# Fitting a helical minibinder to a single-stranded DNA-binding protein

A surface of strands and loops poses a mixed chemical problem. Its nonpolar side chains favor burial, while its charges and backbone groups give up water readily only when offered new partners. Here that surface belongs to a single-stranded DNA-binding protein from Thermomonosporaceae, and an 88-residue helical minibinder has to complement it. All structures and binding effects described here are computed, and none is measured.

Target sequence: MNEAHITVIGWVAADPYYTVTANGTPFLSLRVACTPRRYDRETGQWQDLDTMFLTVNCWRALADNVHGSDLQRGQPVVVTGRLRIRQYEKDGQWRFSAEIEASTLGHDLNRGTAEFRPVHRGGALTEEDRREAQEVADQWALGGDVTEDPAAEAA

Starting binder sequence: GKISFREFLRASFEEFNEFIREAKARGEEPTMSELLDEAKEIMEKYYPKDDEEYEDEDREAAWNILYALALIYIEDENLYDEVYRELR

Here is the predicted structure of the unmutated complex.
Amino acid sequence: MNEAHITVIGWVAADPYYTVTANGTPFLSLRVACTPRRYDRETGQWQDLDTMFLTVNCWRALADNVHGSDLQRGQPVVVTGRLRIRQYEKDGQWRFSAEIEASTLGHDLNRGTAEFRPVHRGGALTEEDRREAQEVADQWALGGDVTEDPAAEAA
Amino acid sequence: GKISFREFLRASFEEFNEFIREAKARGEEPTMSELLDEAKEIMEKYYPKDDEEYEDEDREAAWNILYALALIYIEDENLYDEVYRELR
């Protein structure tokens, strides 16, 4: 319940992970990268700060639609959802992950075009579905390769 | 002299909290841009880029968390306080 609602604009940093839970609920997880900028008064120019990465989790119809859209690493996206910091254990050490449960996700049309195909919608999500999918996604997110900012490549 | 990730998080919360307290004492609320400037200074202090003892993955994880903490503060200050208590 203590979840911040945010919007992040970035790109897909690693190949998305898709699965279906034991209860038949679709789940998709992706890593979204963003390079924030700030104005440097000494140079009079905008500077890029270090790239940050957020895990973005999608459920049910959104998961299926993102999966069916063949969303791939490197593609620019806009994500809205609820942000939380989650604690988990790996190799005997506690670690932390910043994650968004997506309300929606779309292509960033400032950076390109997309084709839209309407689809039908499905049913409700359970708490057991959330727990099962999150455990698998945590293992996946720790091992993925990342893609650099596509806009920087244009230079 | 290298800081553990938990020591980094503790120090970062202390530095964020001091920055926030000082702004509020002036009657101001920190902006996202100001919090990111503070986060950059924290990174330079504890995870300098030129230090061979830190891997890029460690620097990335540290930055991701600082950015997330700034976002959380901006969106929900009560949640920020709860995260702080959980990480202590």

Every replacement is in the binder. Each mutant is made from, and compared with, the best design so far, called the working design. At first this is the starting binder, which has no reliably predicted placement on the target.

## E75->Y

Is it correct to say that E75->Y outperforms the starting binder in predicted binding? No, the two are on par. Position 75 lies in helix 3, and neither glutamate nor tyrosine there yields a dependable complex, so there are no contacts to compare. E75 stays.

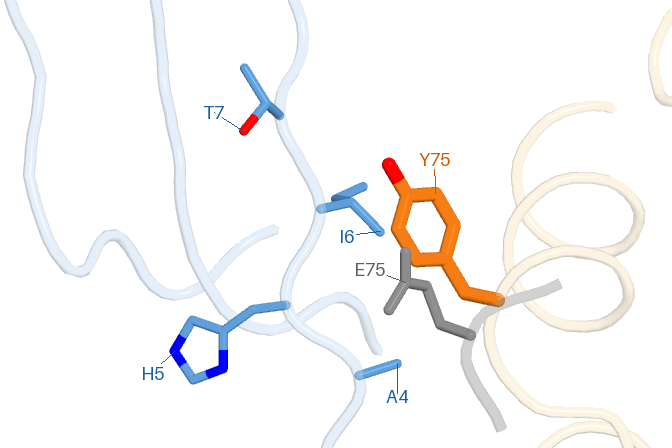
E75->Y is shown with the old side chain in gray, the new one in orange, and target A4, H5, I6 and T7 in blue. The close-ups each come from a single predicted structure, whose polar contacts are dashed; a bond that most other predictions lack is treated as absent in the text.

## E60->Q

Is the E60->Q mutant a weaker or stronger partner for the target? Stronger, by prediction. The binder now takes up a defined position, with Q60 in helix 3 hydrogen bonding to the backbone of target T51 and resting against target F53.

Glutamine keeps the reach of glutamate but sheds its charge and can donate hydrogen bonds, which plausibly suits a spot between backbone and an aromatic ring. This mutant becomes the working design.

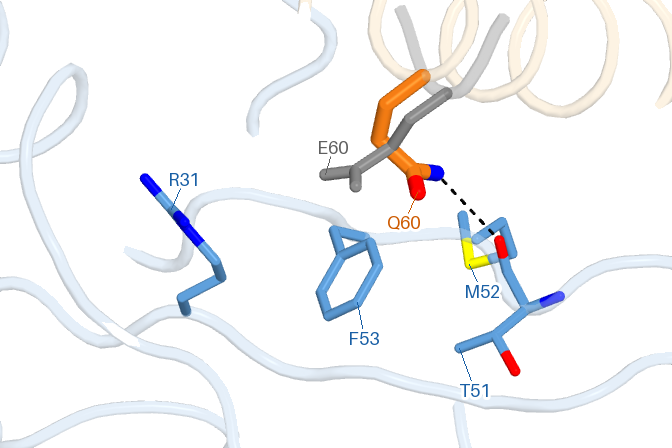
E60->Q is shown with target R31, T51, M52 and F53.

## Q60->Y

Does Q60->Y leave predicted binding better or worse? Far worse. Glutamine's contacts with target T51 and F53 give way to a complex with no trustworthy arrangement. Tyrosine can also hydrogen bond, but its bulky, rigid ring probably cannot reproduce the geometry of the amide. Q60 is kept.

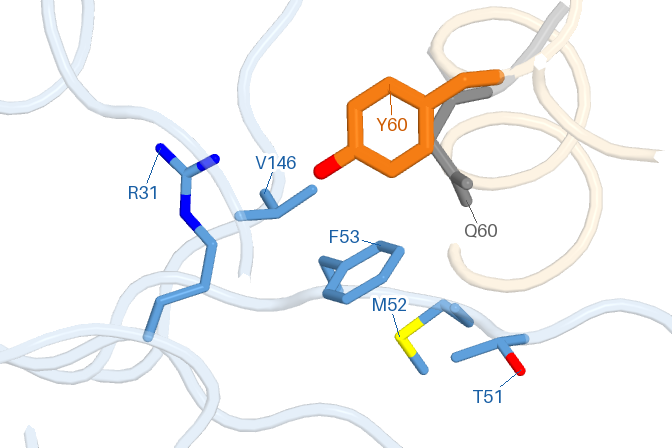
Q60->Y appears beside target R31, T51, M52 and F53.

## L69->P

Is L69->P expected to increase affinity? No, a large decrease is expected. L69 in helix 3 lies against target I85, whereas the mutant cannot be placed with confidence. Proline lacks the backbone NH that a helix needs, so it may distort helix 3 as well as remove a nonpolar contact. Leucine stays.

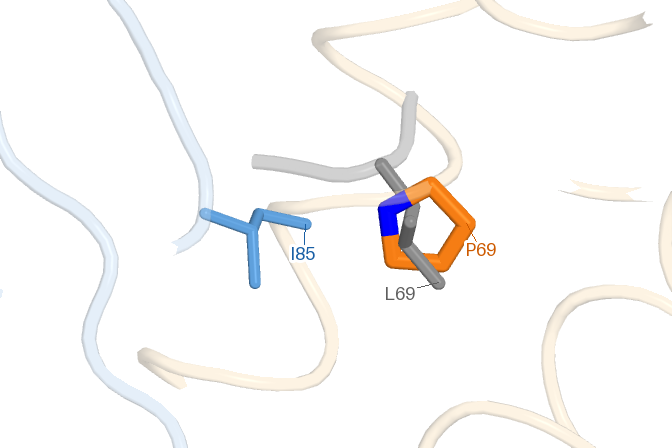
L69->P is shown near target I85, with the mutant laid onto the earlier design's pose.

## A68->F

Is it correct that A68->F beats the working design in modelled binding? No, it falls far short. A68 in helix 3 only grazes target L83, I85 and A98, and with phenylalanine the binding mode becomes uncertain. Light contact need not mean ample space, and the ring may simply be too large. Alanine stays.

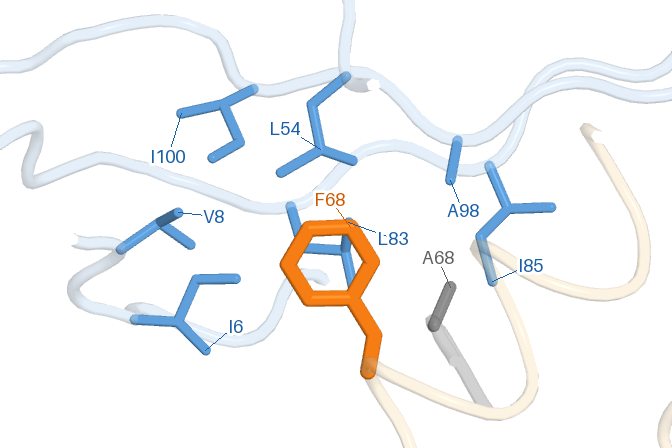
A68->F is drawn among target residues including L54, L83, I85 and A98.

## W63->N

Does W63->N make a weaker or stronger partner? Weaker, the prediction suggests. W63 in helix 3 covers target L49, D50 and M52 and hydrogen bonds to the D50 backbone, while the mutant has no settled placement. Asparagine can donate a hydrogen bond too, but probably lacks the reach and broad surface of tryptophan. W63 is retained.

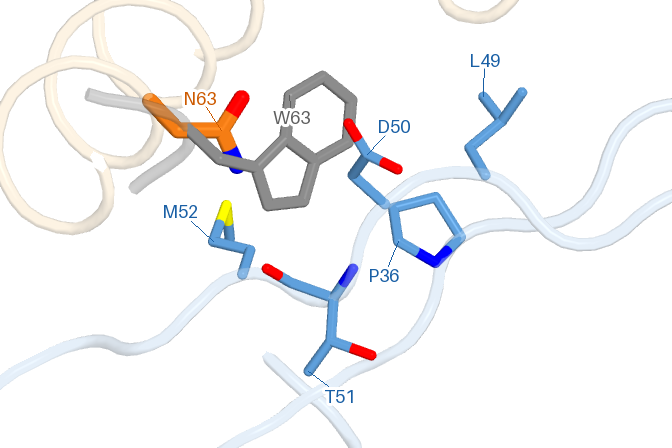
W63->N is shown with target P36, L49, D50, T51 and M52.

## Q60->V/W63->H/I65->N

Is computed binding better or worse with Q60->V/W63->H/I65->N? Much worse, and no reliable complex remains. In helix 3 of the working design, Q60 meets target T51 and F53, W63 meets target L49, D50 and M52, and I65 meets target F96, S97 and A98.

Valine has no hydrogen-bonding side chain, histidine offers a smaller ring, and asparagine makes a nonpolar position polar. Any of these could contribute, and none is carried forward.

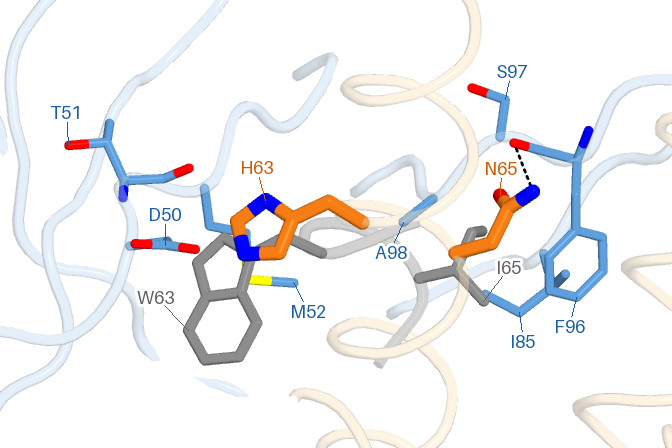
W63->H and I65->N appear with target D50 to M52, I85 and F96 to A98.

## L36->M/L71->E/L87->A

Should L36->M/L71->E/L87->A raise affinity? No, a steep drop is predicted. Binder L36 in helix 2 touches target L49, binder L71 in helix 3 touches target L83, and binder L87 in helix 4 touches target F96. The mutant has no convincing fit.

A charge beside a target leucine and a shortened side chain beside a target ring are both plausible costs, though the replacements cannot be judged separately. The leucines all stay.

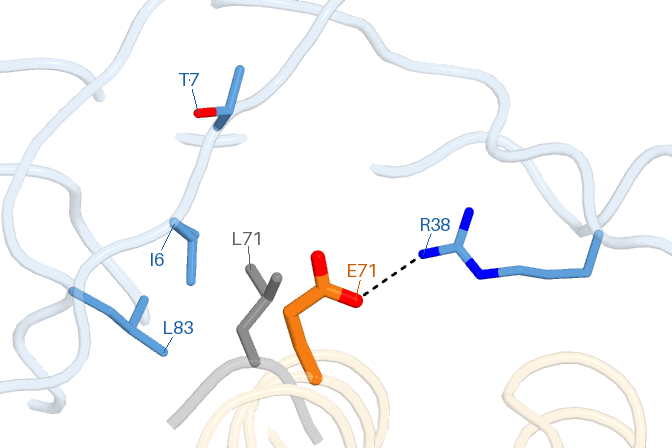
L71->E is shown with target I6, T7, R38 and L83.

## A68->S

Is it fair to say that A68->S improves on the working design? No, its predicted binding is far poorer. Alanine's faint contacts with target L83, I85 and A98 give way to an unresolved placement. Serine is barely larger, so crowding is an unlikely cause. Its hydroxyl may be costly among nonpolar neighbors, and it favors helices less. A68 remains.

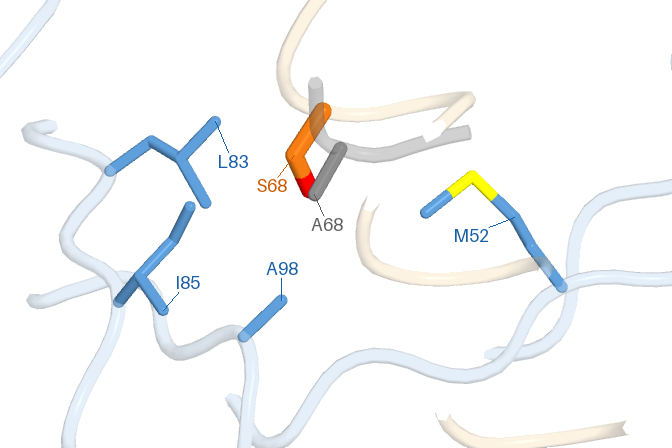
A68->S is drawn beside target M52, L83, I85 and A98.

## D76->N

Is the D76->N mutant a weaker or stronger partner? It is modelled as stronger. D76, in the loop after helix 3, has no consistent contact, while N76 hydrogen bonds to the backbone of target E3 and leans on target A4. Elsewhere, binder F5 loses contact with target R95.

A neutral amide probably approaches this acidic residue more easily than aspartate does, and it supplies a hydrogen-bond donor. N76 joins Q60 in the working design.

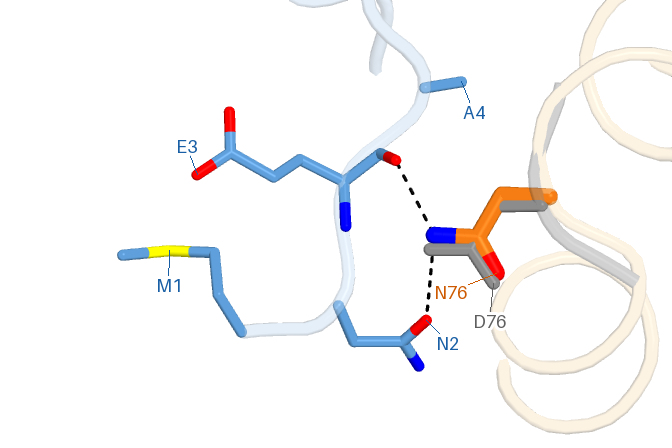
D76->N is shown with target M1, N2, E3 and A4.

## A68->E

Does A68->E leave modelled binding better or worse? Worse by a wide margin. Alanine still brushes target L83, I85 and A98, and the glutamate mutant finds no dependable position. Burying a carboxylate among those nonpolar side chains would likely strip its water without compensation. Alanine is kept.

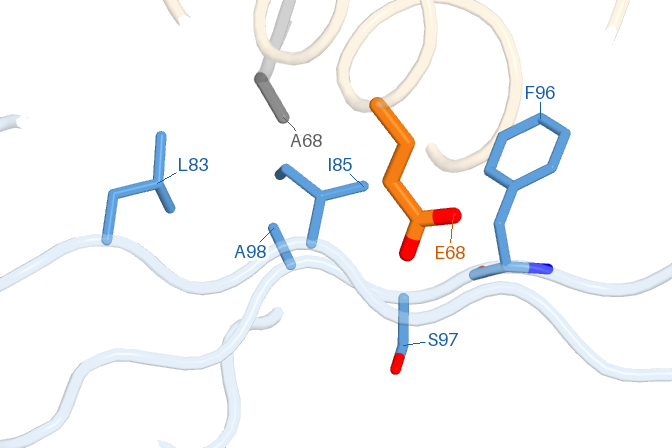
A68->E appears with target L83, I85, F96, S97 and A98.

## K40->V/I72->M/E75->Q

Is K40->V/I72->M/E75->Q expected to increase affinity? Yes, an increase is expected. In helix 2, K40 holds a positive charge near target R38, whereas V40 nestles against target L49. In helix 3, M72 keeps isoleucine's contacts with target L83 and I85. Q75 touches target I6, as glutamate does, and adds a hydrogen bond to the target T7 backbone.

Other contacts shift. Binder I65 gains target I85, binder Y67 gains target C34, and binder L71 moves from target L83 to I6. Packing is lost between binder D37 and target R38, and between binder L79 and target N2. Relieved repulsion and the new hydrogen bond may both help, but no replacement can take sole credit. All three enter the working design.

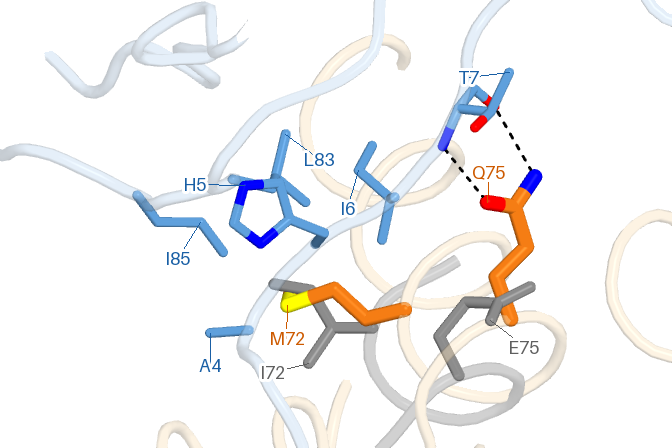
I72->M and E75->Q are shown with target A4 to T7, L83 and I85.

## L36->K/E57->F/Q60->S

Is it correct that L36->K/E57->F/Q60->S outperforms the working design? No, it is predicted to bind far more weakly. K36 in helix 2 keeps leucine's contact with target L49 and adds a hydrogen bond to the target R37 backbone. In helix 3, F57 trades a salt bridge with target R95 for packing, and S60 loses the bond to target T51 and scarcely reaches target F53.

Binder V40, N64 and V83 gain contacts, but binder S33 loses its bond to the target Y39 backbone, and binder Y67 and L71 part from target C34 and I6, respectively. Serine's short reach may matter, although its effect is not isolated. The working design is unchanged.

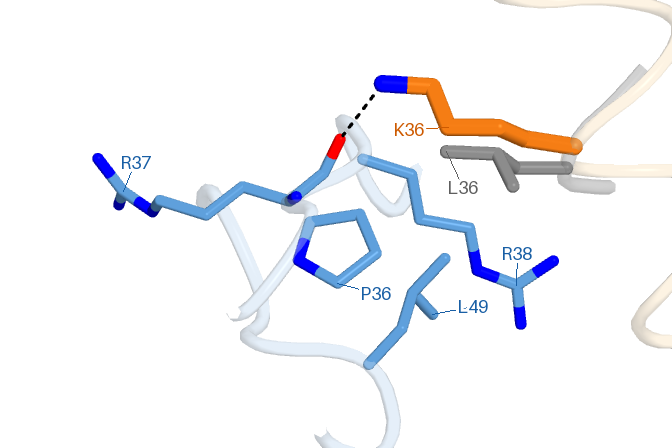
L36->K is drawn with target P36, R37, R38 and L49.

## I65->W

Is the I65->W mutant a weaker or stronger partner? Weaker, as computed. I65 in helix 3 fits against target I85, F96, S97 and A98, and tryptophan retains only the I85 contact. The larger side chain thus engages less of the strand surface, perhaps because a flat ring cannot sit where a compact, branched one does. I65 stays.

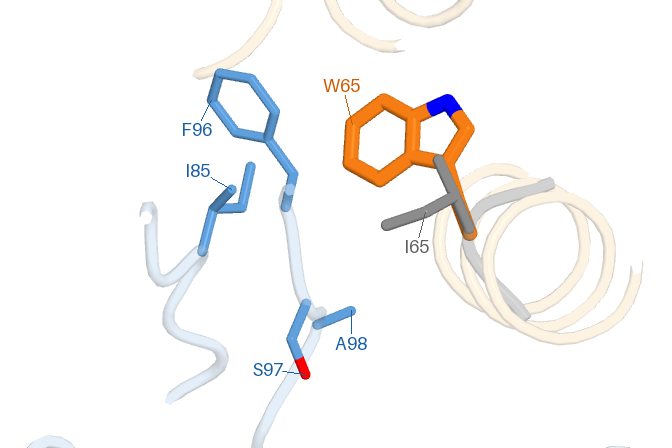
I65->W appears beside target I85, F96, S97 and A98.

## A68->L

Does A68->L make predicted binding better or worse? Worse. Alanine now just skims target L83 and A98, while leucine presses against target M52, L54 and L83. However, binder N64 shifts its packing from target F53 to M52, binder I65 loses target A98, and binder Y67 loses target C34.

Leucine's chemistry seems tolerable, but its bulk appears to unsettle its neighbors. Together with phenylalanine, serine and glutamate, it suggests that this position favors something both small and nonpolar. Alanine is retained.

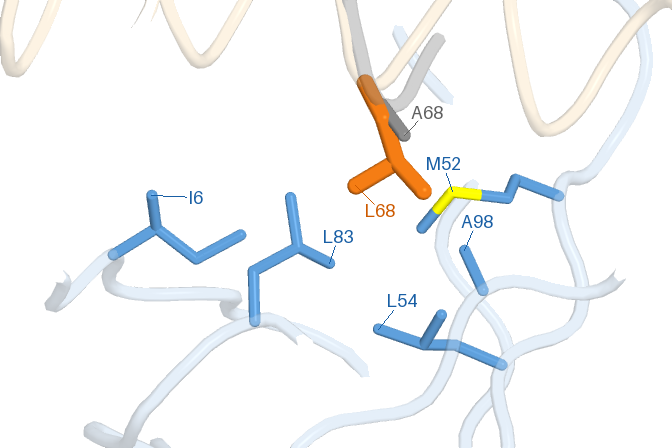
A68->L is shown among target I6, M52, L54, L83 and A98.

## E57->F

Is E57->F alone expected to increase affinity? No, essentially no change is expected. This helix 3 position exchanges its salt bridge with target R95 for an aromatic contact with the same arginine, apparently an even trade. The large loss with L36->K/E57->F/Q60->S therefore probably involves the other replacements or their combination. E57 stays.

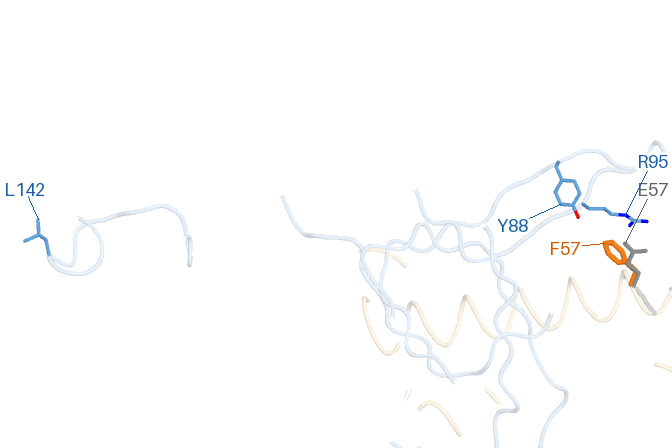
E57->F is drawn with target Y88, R95 and L142.

## L71->H

Is it correct to say that L71->H surpasses the working design in computed binding? No, it does far worse. L71 in helix 3 sits against target I6, whereas histidine makes only glancing contact with target I6 and T7, although binder A68 gains packing against target L83. The more polar ring is probably a poor match for isoleucine. Leucine is kept.

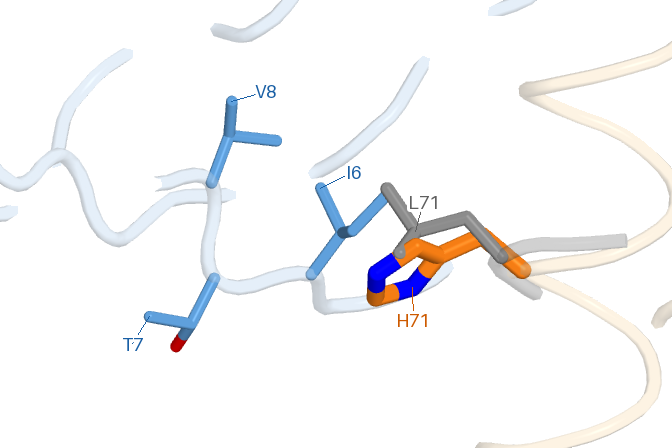
L71->H is shown with target I6, T7 and V8.

## What this target wants from a binder

The best design overall carries K40->V/E60->Q/I72->M/E75->Q/D76->N. It is predicted to bind far better than the starting binder, with a confidently modelled interface.

Final binder sequence: GKISFREFLRASFEEFNEFIREAKARGEEPTMSELLDEAVEIMEKYYPKDDEEYEDEDRQAAWNILYALALMYIQNENLYDEVYRELR

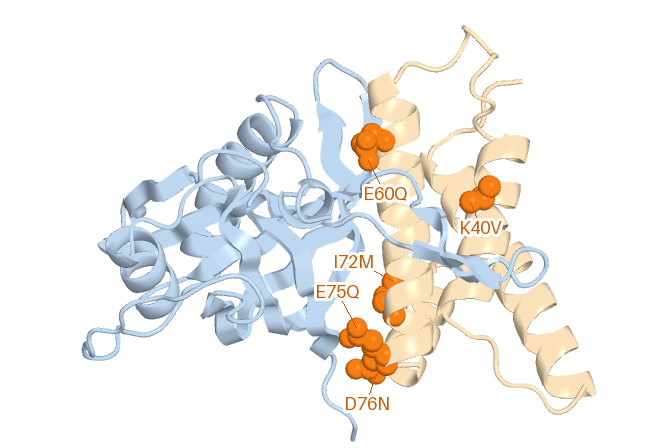
The whole final complex is shown with the target in pale blue, the binder in pale orange, and side chains that differ from the start as orange spheres.

The predictions favor a close-fitting, largely nonpolar face on helix 3. Binder W63 and Y67 lay aromatic rings around target M52, binder I65 and M72 cover the strands around target I85, and binder L71 meets target I6. Among them, position 68 does best as alanine. On the flanks, binder F5 and L9 meet target F96, and binder L36 and V40 meet target L49.

They also favor neutral amides facing the target's backbone. Binder Q60, N64, Q75 and N76 hydrogen bond to target T51, F53, T7 and E3, respectively, and single replacements support amide over acid at 60 and 76. Acids find a place opposite arginines: binder E34 pairs with target R41, binder D37 with target R38, and binder E57 and D58 with target R95, though phenylalanine serves about equally at 57.

In the binder, the predictions argue against proline at 69, larger or polar side chains at 68, bulky rings at 60 or 65, asparagine in place of W63, and polar substitutes for L71. They favor matching the size and polarity of each patch over simply adding contact.